# Binding the surface of lactoylglutathione lyase with a minibinder

The surface covered on lactoylglutathione lyase, the target, was a patchwork of helices, loops and short stretches of strand. It offered nonpolar side chains, charged groups and exposed backbone to a minibinder of 86 residues.

Target sequence: MRILHTMLRVGDLEASVAFYTQVLGMTELRRKEYPEGRFTNVFVGFQPESEGAVLELTYNWDQSAYDLGDGYGHVALAVDDVYAACERIREKGGRITREPGPMKHGTTVLAFAQDPDGYKVELLGRD

Starting binder sequence: MTLLDNFKLAFSEYWKNRGKGGISEEALRKLVELYKDWSLGLVAFAFQSAARAVAEEEGLDKKEALEDARELAEEFKELKEKMEAQ

Computed backbone of the complex, before any changes:
């Protein structure tokens, strides 16, 4: 058994695809509209779906925002240079919600960014 | 002025004038000229980021702010297409 994907409901599909692909460097892997159900799915990731877990972006047509609640945490990405990643995110108008710096009890650098819907993304430095 | 500040100013003008025409065409043209090389998806992302930031800072309704950001991104797209067609 393995994790295939995490699904995120998104209010602006084009904004989310741009964030994960053009800002974070993922690739759009597949896209399909479901007119009978009135939603669109896009899958993004750093590798083919057969090789690792990916993100599913689900756009319910005409839904512009979601209440994320207080139970969701984040998705974590391994990043070679967290400081540089944060600079790129800011250069594209993105938000850094925790500045890059070492962990409280270690040397690993981390930061948090926010996607268009407010989903938190942890940027975790490689050792 | 930072990049996010440009989008925050545009969003704030749109929000303050909702129901009264939103953002002026002159202000929107300046934004289109600054970001003409950006994909429309990146522009939409920047408006969403700006709307969320302003909503947090000023206590705005987040759903309404994000809806206005989507509308503003559509106006950006329409004006950009008009400018390119001459």
């Amino acid at each position: 058994m393995r994790i295939l994907h995490t699904m995120l409901r998104v209010g602006d599909l084009e904004a989310s695809v741009a964030f994960y692909t053009q800002v974070l460097g993922m690739t759009e892997l597949r896209r399909k509209e479901y007119p009978e159900g009135r939603f669109t799915n896009v899958f993004v990731g750093f590798q083919p779906e057969s090789e690792g877990a990916v993100l599913e972006l689900t756009y319910n047509w005409d839904q512009s925002a979601y209440d994320l609640g207080d139970g969701y945490g984040h998705v974590a990405l391994a990043v070679d240079d967290v400081y540089a990643a944060c600079e790129r995110i800011r250069e594209k108008g993105g938000r850094i919600t925790r500045e890059p710096g070492p962990m409280k009890h270690g040397t690993t650098v981390l930061a948090f960014a926010q996607d268009p819907d407010g989903y938190k993304v942890e940027l975790l430095g490689r050792d | 002025m930072t990049l996010l500040d440009n989008f925050k100013l545009a969003f704030s003008e749109y929000w303050k004038n909702r129901g009264k025409g939103g953002i002026s065409e002159e202000a929107l043209r300046k934004l289109v000229e600054l970001y003409k090389d950006w994909s429309l998806g990146l522009v939409a992302f920047a408006f969403q980021s700006a709307a969320r930031a302003v909503a947090e800072e000023e206590g705005l309704d987040k759903k309404e702010a994000l809806e206005d950001a989507r509308e503003l991104a559509e106006e950006f797209k329409e004006l950009k297409e008009k400018m390119e067609a001459q």

The binder's third helix made most of the contacts, with its F45 resting against target A15, F19, V23, G94 and P116. The preceding loop and the fourth helix supplied the rest. All structures and binding effects here, however plausible, were computed and not measured.

Each variant carried one replacement in the binder and was compared with the reference, the best design up to that point. The starting design was the first reference.

## 1. R70D

Binder R70, in the fourth helix, lay against target D12 and S64. It was changed to aspartate, and the outcome for predicted binding was a large decline.

The variant could not be placed reliably on the target. A negative charge beside target D12 was probably repulsive where arginine had been complementary.

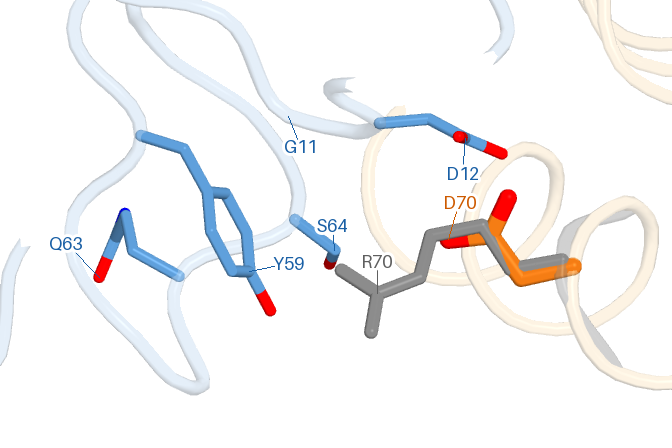
R70D near target D12 and S64, with the old side chain in gray, the new one in orange and target residues in blue. The close-ups each come from a single predicted structure, whose polar contacts are dashed; the discussion ignores those that don't recur across predictions.

## 2. S49Q

Binder S49, in the third helix, formed a hydrogen bond to the backbone of target G93. Modelling glutamine in its place suggested poorer binding.

Glutamine only grazed target G93 to R95 and Q114 to P116. Binder R52 lost its packing against target Q114 and G118, and binder A53 parted from target R95, as though the longer side chain had propped the helix away.

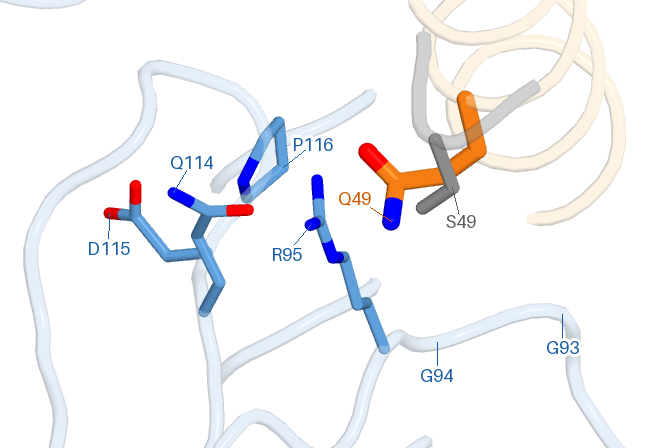
S49Q beside target G93 to R95 and Q114 to P116.

## 3. S49L

Leucine, branched and nonpolar, replaced the same serine that bonded to target G93. As far as predicted binding went, this was highly detrimental.

No dependable bound arrangement emerged. A leucine side chain cannot hydrogen bond, but polar glutamine had also fared badly, so bulk was the likelier shared cause.

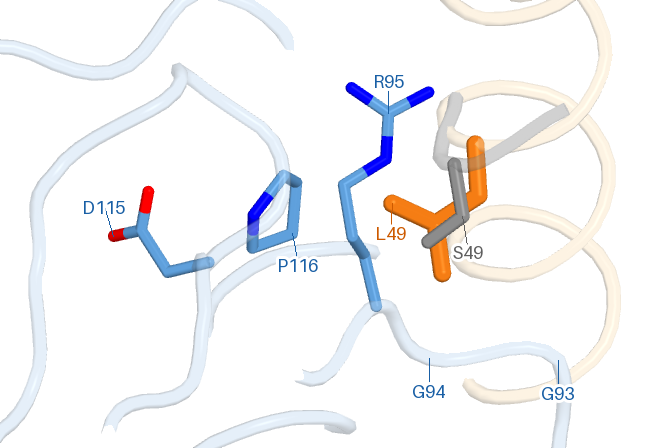
S49L with target G93, G94 and P116.

## 4. S49E

When glutamate took the place of binder S49, opposite the backbone of target G93, computed binding went down sharply.

Again the complex was too uncertain to interpret. Glutamate is about the size of glutamine, and its charge near backbone carbonyls and target D115 may have added a penalty to the crowding. Together, these replacements pointed to a site with little room.

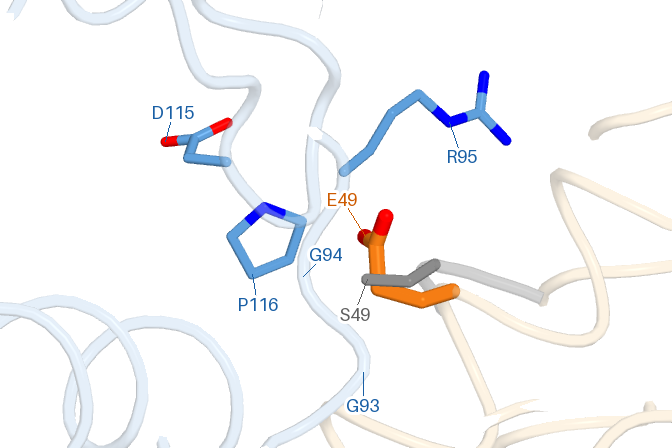
S49E with target G93, R95 and D115.

## 5. A53F

Binder A53, a turn farther along the third helix, touched target R95. The binder bearing A53F underperformed the reference in the predictions.

Phenylalanine still met target R95, while binder L3 gained contact with target E91 and binder Q48 formed a hydrogen bond to target D12. These contacts did not explain the decline, although the ring may have fitted awkwardly where a methyl group had sufficed.

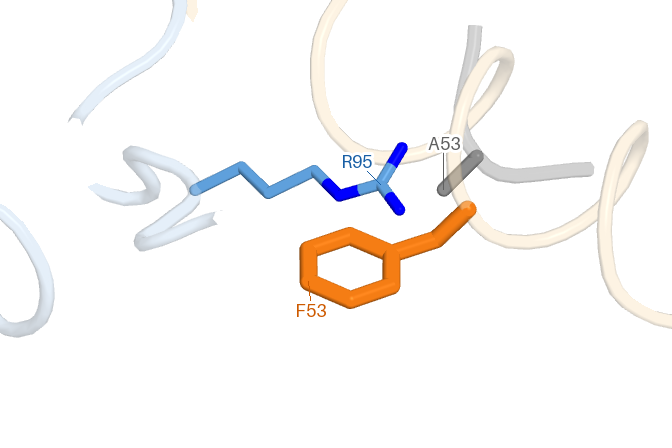
A53F next to target R95.

## 6. R70Q

Binder R70, which leaned on target D12 and S64, was changed to glutamine. The predicted outcome was essentially no change in binding, and arginine was retained.

Glutamine kept the contact with target D12 and bonded to the backbone of target G11. A positive charge thus seemed dispensable, which suggested that aspartate had suffered from its negative charge or its shorter reach.

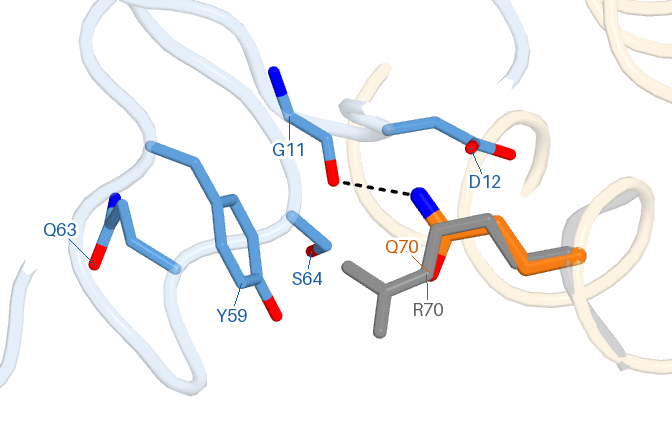
R70Q near target G11, D12 and S64.

## 7. G41W

Binder G41, early in the third helix, made only glancing contact with target E14, A15 and A18. Evaluating G41W suggested far poorer binding.

The prediction settled on no trustworthy complex. Glycine lets helices approach closely, and there was probably no space for tryptophan. A position with sparse contacts does not necessarily face a cavity.

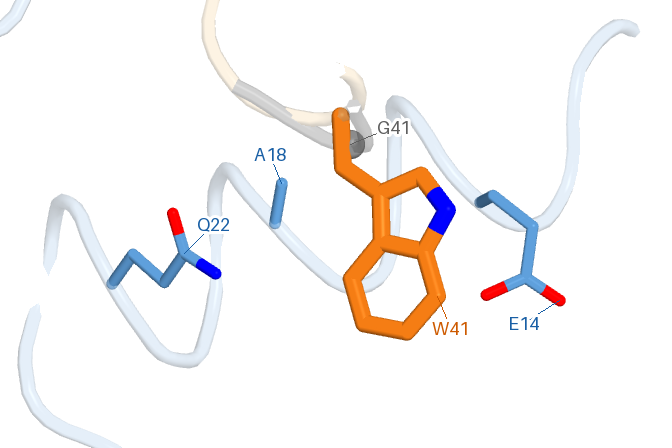
G41W facing target E14, A18 and Q22.

## 8. K63D

Binder K63, in the fourth helix, rested on target A65. For modelled binding, reversing its charge with aspartate was neutral, and the reference kept lysine.

Aspartate scarcely reached target A65. Several contacts shifted elsewhere: binder Q48 gained a hydrogen bond to target D12, for example, and binder S49 lost its bond to target G93. That this loss was tolerated supported size as the main constraint at binder position 49.

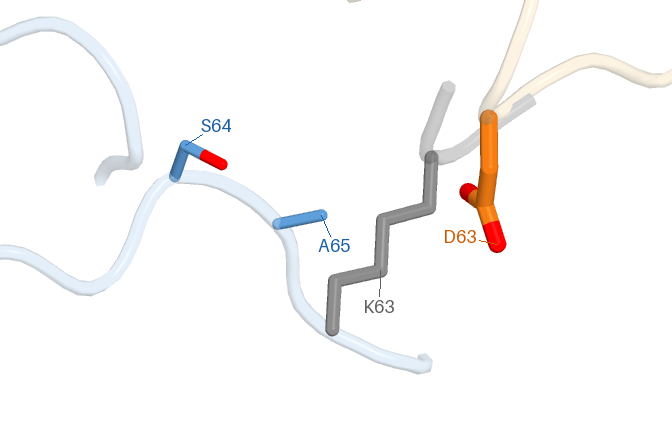
K63D beside target S64 and A65.

## 9. E56V

Binder E56, in the third helix, formed a salt bridge with target R95. With valine there, expected binding went down.

Valine found no lasting partner on the target, and the contacts of binder A53 with target R95 and binder R52 with target G118 also disappeared. The charge pair had probably secured this end of the helix, which a short nonpolar side chain could not do.

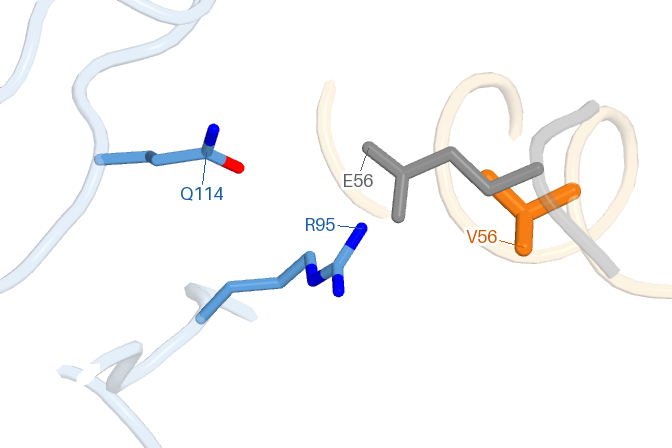
E56V with target R95 and Q114.

## 10. L42Y

Binder L42, in the third helix, sat against target A18, Q22 and K92. The binder bearing L42Y was predicted to perform like the reference, so leucine stayed.

Tyrosine still covered target A18 and Q22 and added a hydrogen bond to the backbone of K92. Other contacts appeared too, but binder W38, A44 and F45 each gave up some packing. The gains and losses plausibly cancelled.

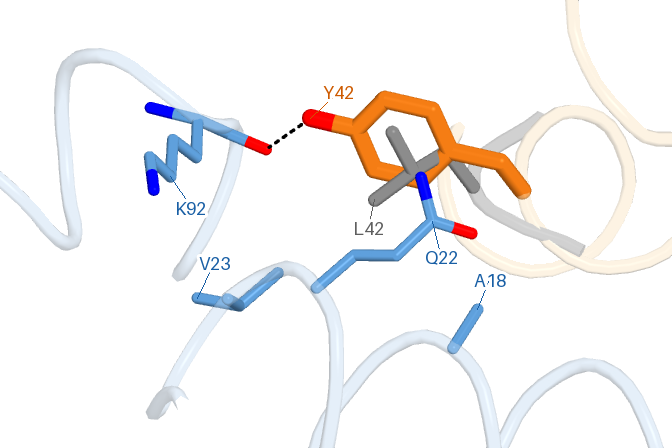
L42Y among target A18, Q22, V23 and K92.

## 11. E67Q

Binder E67, in the fourth helix and hydrogen bonded to target S64, was changed to glutamine. The computed result was no appreciable change, and the replacement was not carried forward.

The amide made the same hydrogen bond as the carboxylate had. Either group can pair with serine, so the charge appeared unimportant.

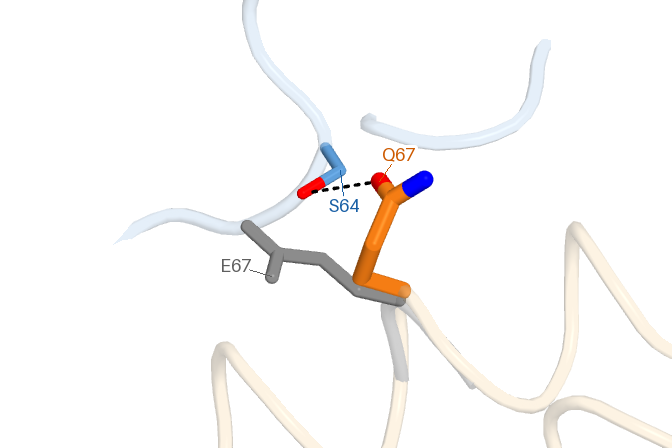
E67Q next to target S64.

## 12. A46S

Binder A46, in the third helix, just brushed target K92. Modelling A46S, which added only a hydroxyl group, suggested weaker binding.

Serine bonded to the backbone of target K92, and binder L3 reached target E91, while binder R70 lost contact with target D12. A hydroxyl must shed water to enter an interface, and the new bond may not have repaid that cost.

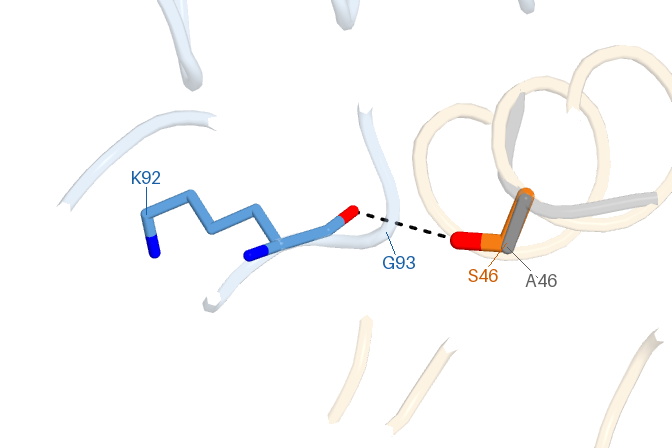
A46S beside target K92 and G93.

## 13. A53K

Lysine replaced binder A53, whose methyl group lay against target R95. In terms of predicted binding, this was detrimental, and the starting design remained the reference.

Lysine made no persistent contact with the target. Repulsion from target R95 may have contributed, but since uncharged phenylalanine also did worse, a preference for a small residue fitted both results.

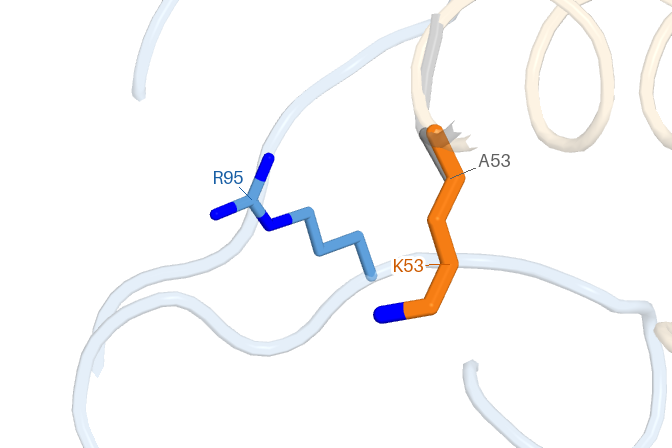
A53K next to target R95.

## 14. R52L

Binder R52, in the third helix, stretched across target Q114, D117 and G118 and bonded to the backbone of D117. When it became leucine, predicted binding went up greatly, and this variant became the reference.

Leucine itself touched only target Q114, and binder S49 lost its backbone hydrogen bond. However, binder L4 now met target R95, binder L66 met target A65, and binder K62 bonded to the backbone of target D117. Removing the long arginine may have let the first and fourth helices settle closer.

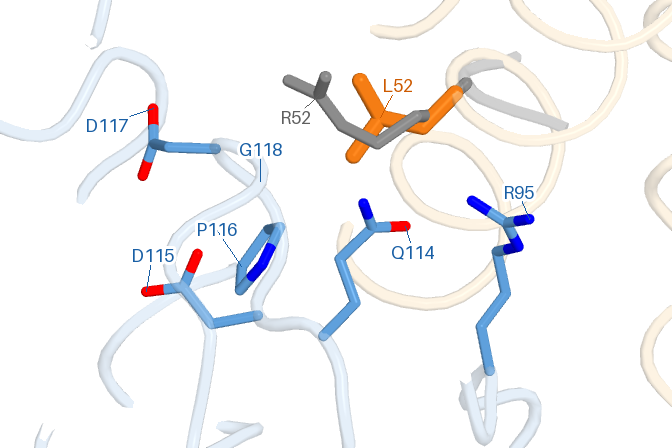
R52L with target R95 and Q114 to G118.

## 15. L52M

The new binder L52, in contact with target Q114, was exchanged for methionine. This variant underperformed the reference in predicted binding, so leucine was kept.

Methionine reached target P116, D117 and G118 as well as Q114, yet binder L4, A44 and L66 lost their packing on the target. Like arginine, a long flexible side chain seemed to collect local contacts at the expense of the overall fit.

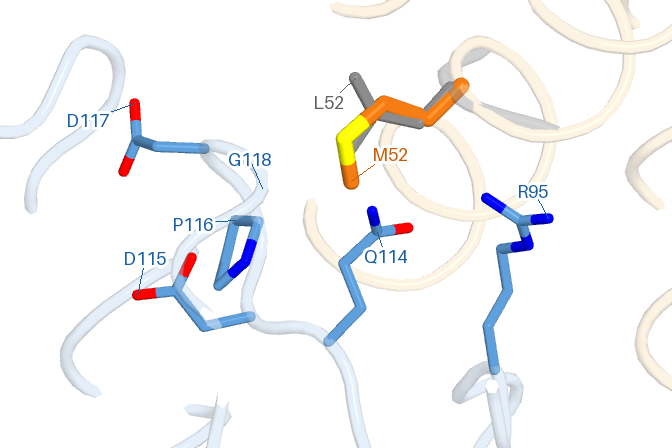
L52M with target Q114, P116, D117 and G118.

## 16. Q48R

In the reference, binder Q48 of the third helix lay against target P116. It was changed to arginine, and the predicted outcome was an improvement. The reference became R52L/Q48R.

Arginine contacted target G11, D12 and P116, bonded to the backbones of S64 and P116, and formed a salt bridge with D117. Its reach and positively charged tip probably suited these loops, which offered both acidic side chains and backbone carbonyls.

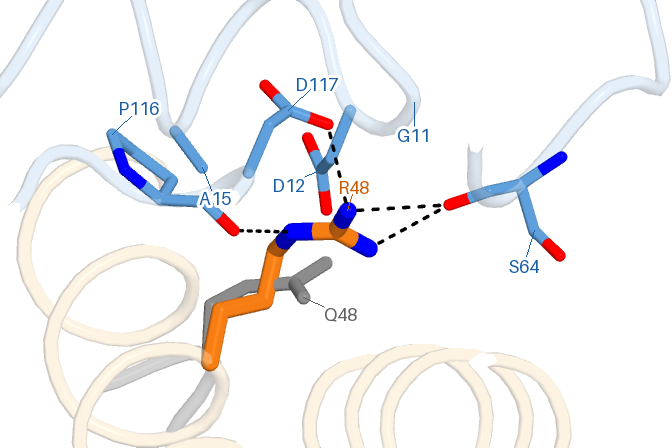
Q48R among target G11, D12, S64, P116 and D117.

## 17. L3P

Binder L3, at the start of the first helix, touched target E91. Assessing L3P suggested better binding, and proline was carried into the reference.

Proline touched the same target residue, so the contacts offered no explanation. It is often well tolerated in the first turn of a helix and may have stiffened this end of the binder.

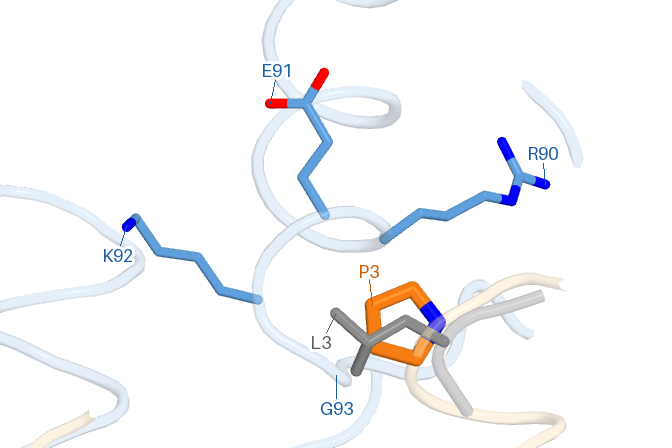
L3P near target R90, E91, K92 and G93.

## 18. L52H

Binder L52 now rested on target Q114 and P116. As far as computed binding went, replacing it with histidine was neutral, and the reference kept leucine.

Histidine contacted target Q114 and D117 and bonded to the backbones of P116 and G118, while binder K62 lost its bonds to the backbones of target Y66 and D117. The exchange appeared roughly even. Compactness, more than nonpolar character, may therefore have set leucine and histidine apart from methionine and arginine.

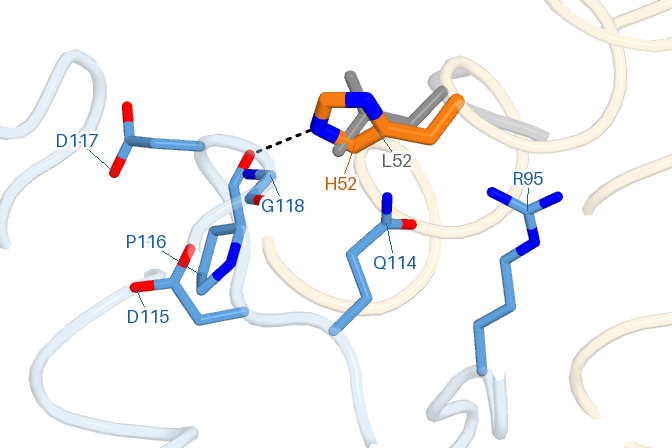
L52H with target Q114, P116, D117 and G118.

## The final design and what the target favored

The best design was L3P/Q48R/R52L. It was predicted to bind far better than the start, and its interface was modelled with confidence.

Final binder sequence: MTPLDNFKLAFSEYWKNRGKGGISEEALRKLVELYKDWSLGLVAFAFRSAALAVAEEEGLDKKEALEDARELAEEFKELKEKMEAQ

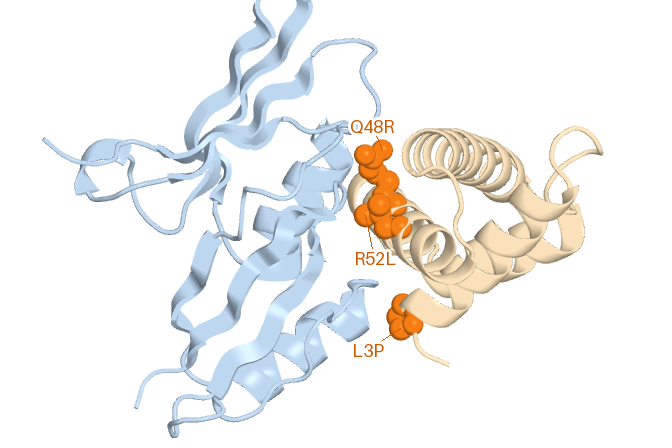
The whole final complex, with the target in pale blue, the binder in pale orange and the side chains of L3P/Q48R/R52L as orange spheres.

The predictions favored an interface carried by the binder's third helix. Its key side chains were an arginine at 48 reaching target D12 and D117, a compact leucine or histidine at 52 beside target Q114, and a glutamate at 56 paired with target R95. Binder F45 covered the nonpolar patch around target F19 and V23, although no replacement tested it. Away from this helix, proline was preferred to leucine at binder position 3, while positions 63, 67 and 70 each tolerated a polar alternative.

The predictions also favored small residues where the binder seemed to approach most closely: G41, A46, S49 and A53. The changes to avoid were enlarging any of these, even by a hydroxyl at 46, placing a long flexible side chain at 52, removing the salt bridge at 56, and putting aspartate at 70 near target D12. Extra contacts at a single position were a poor guide unless the rest of the interface was considered with them.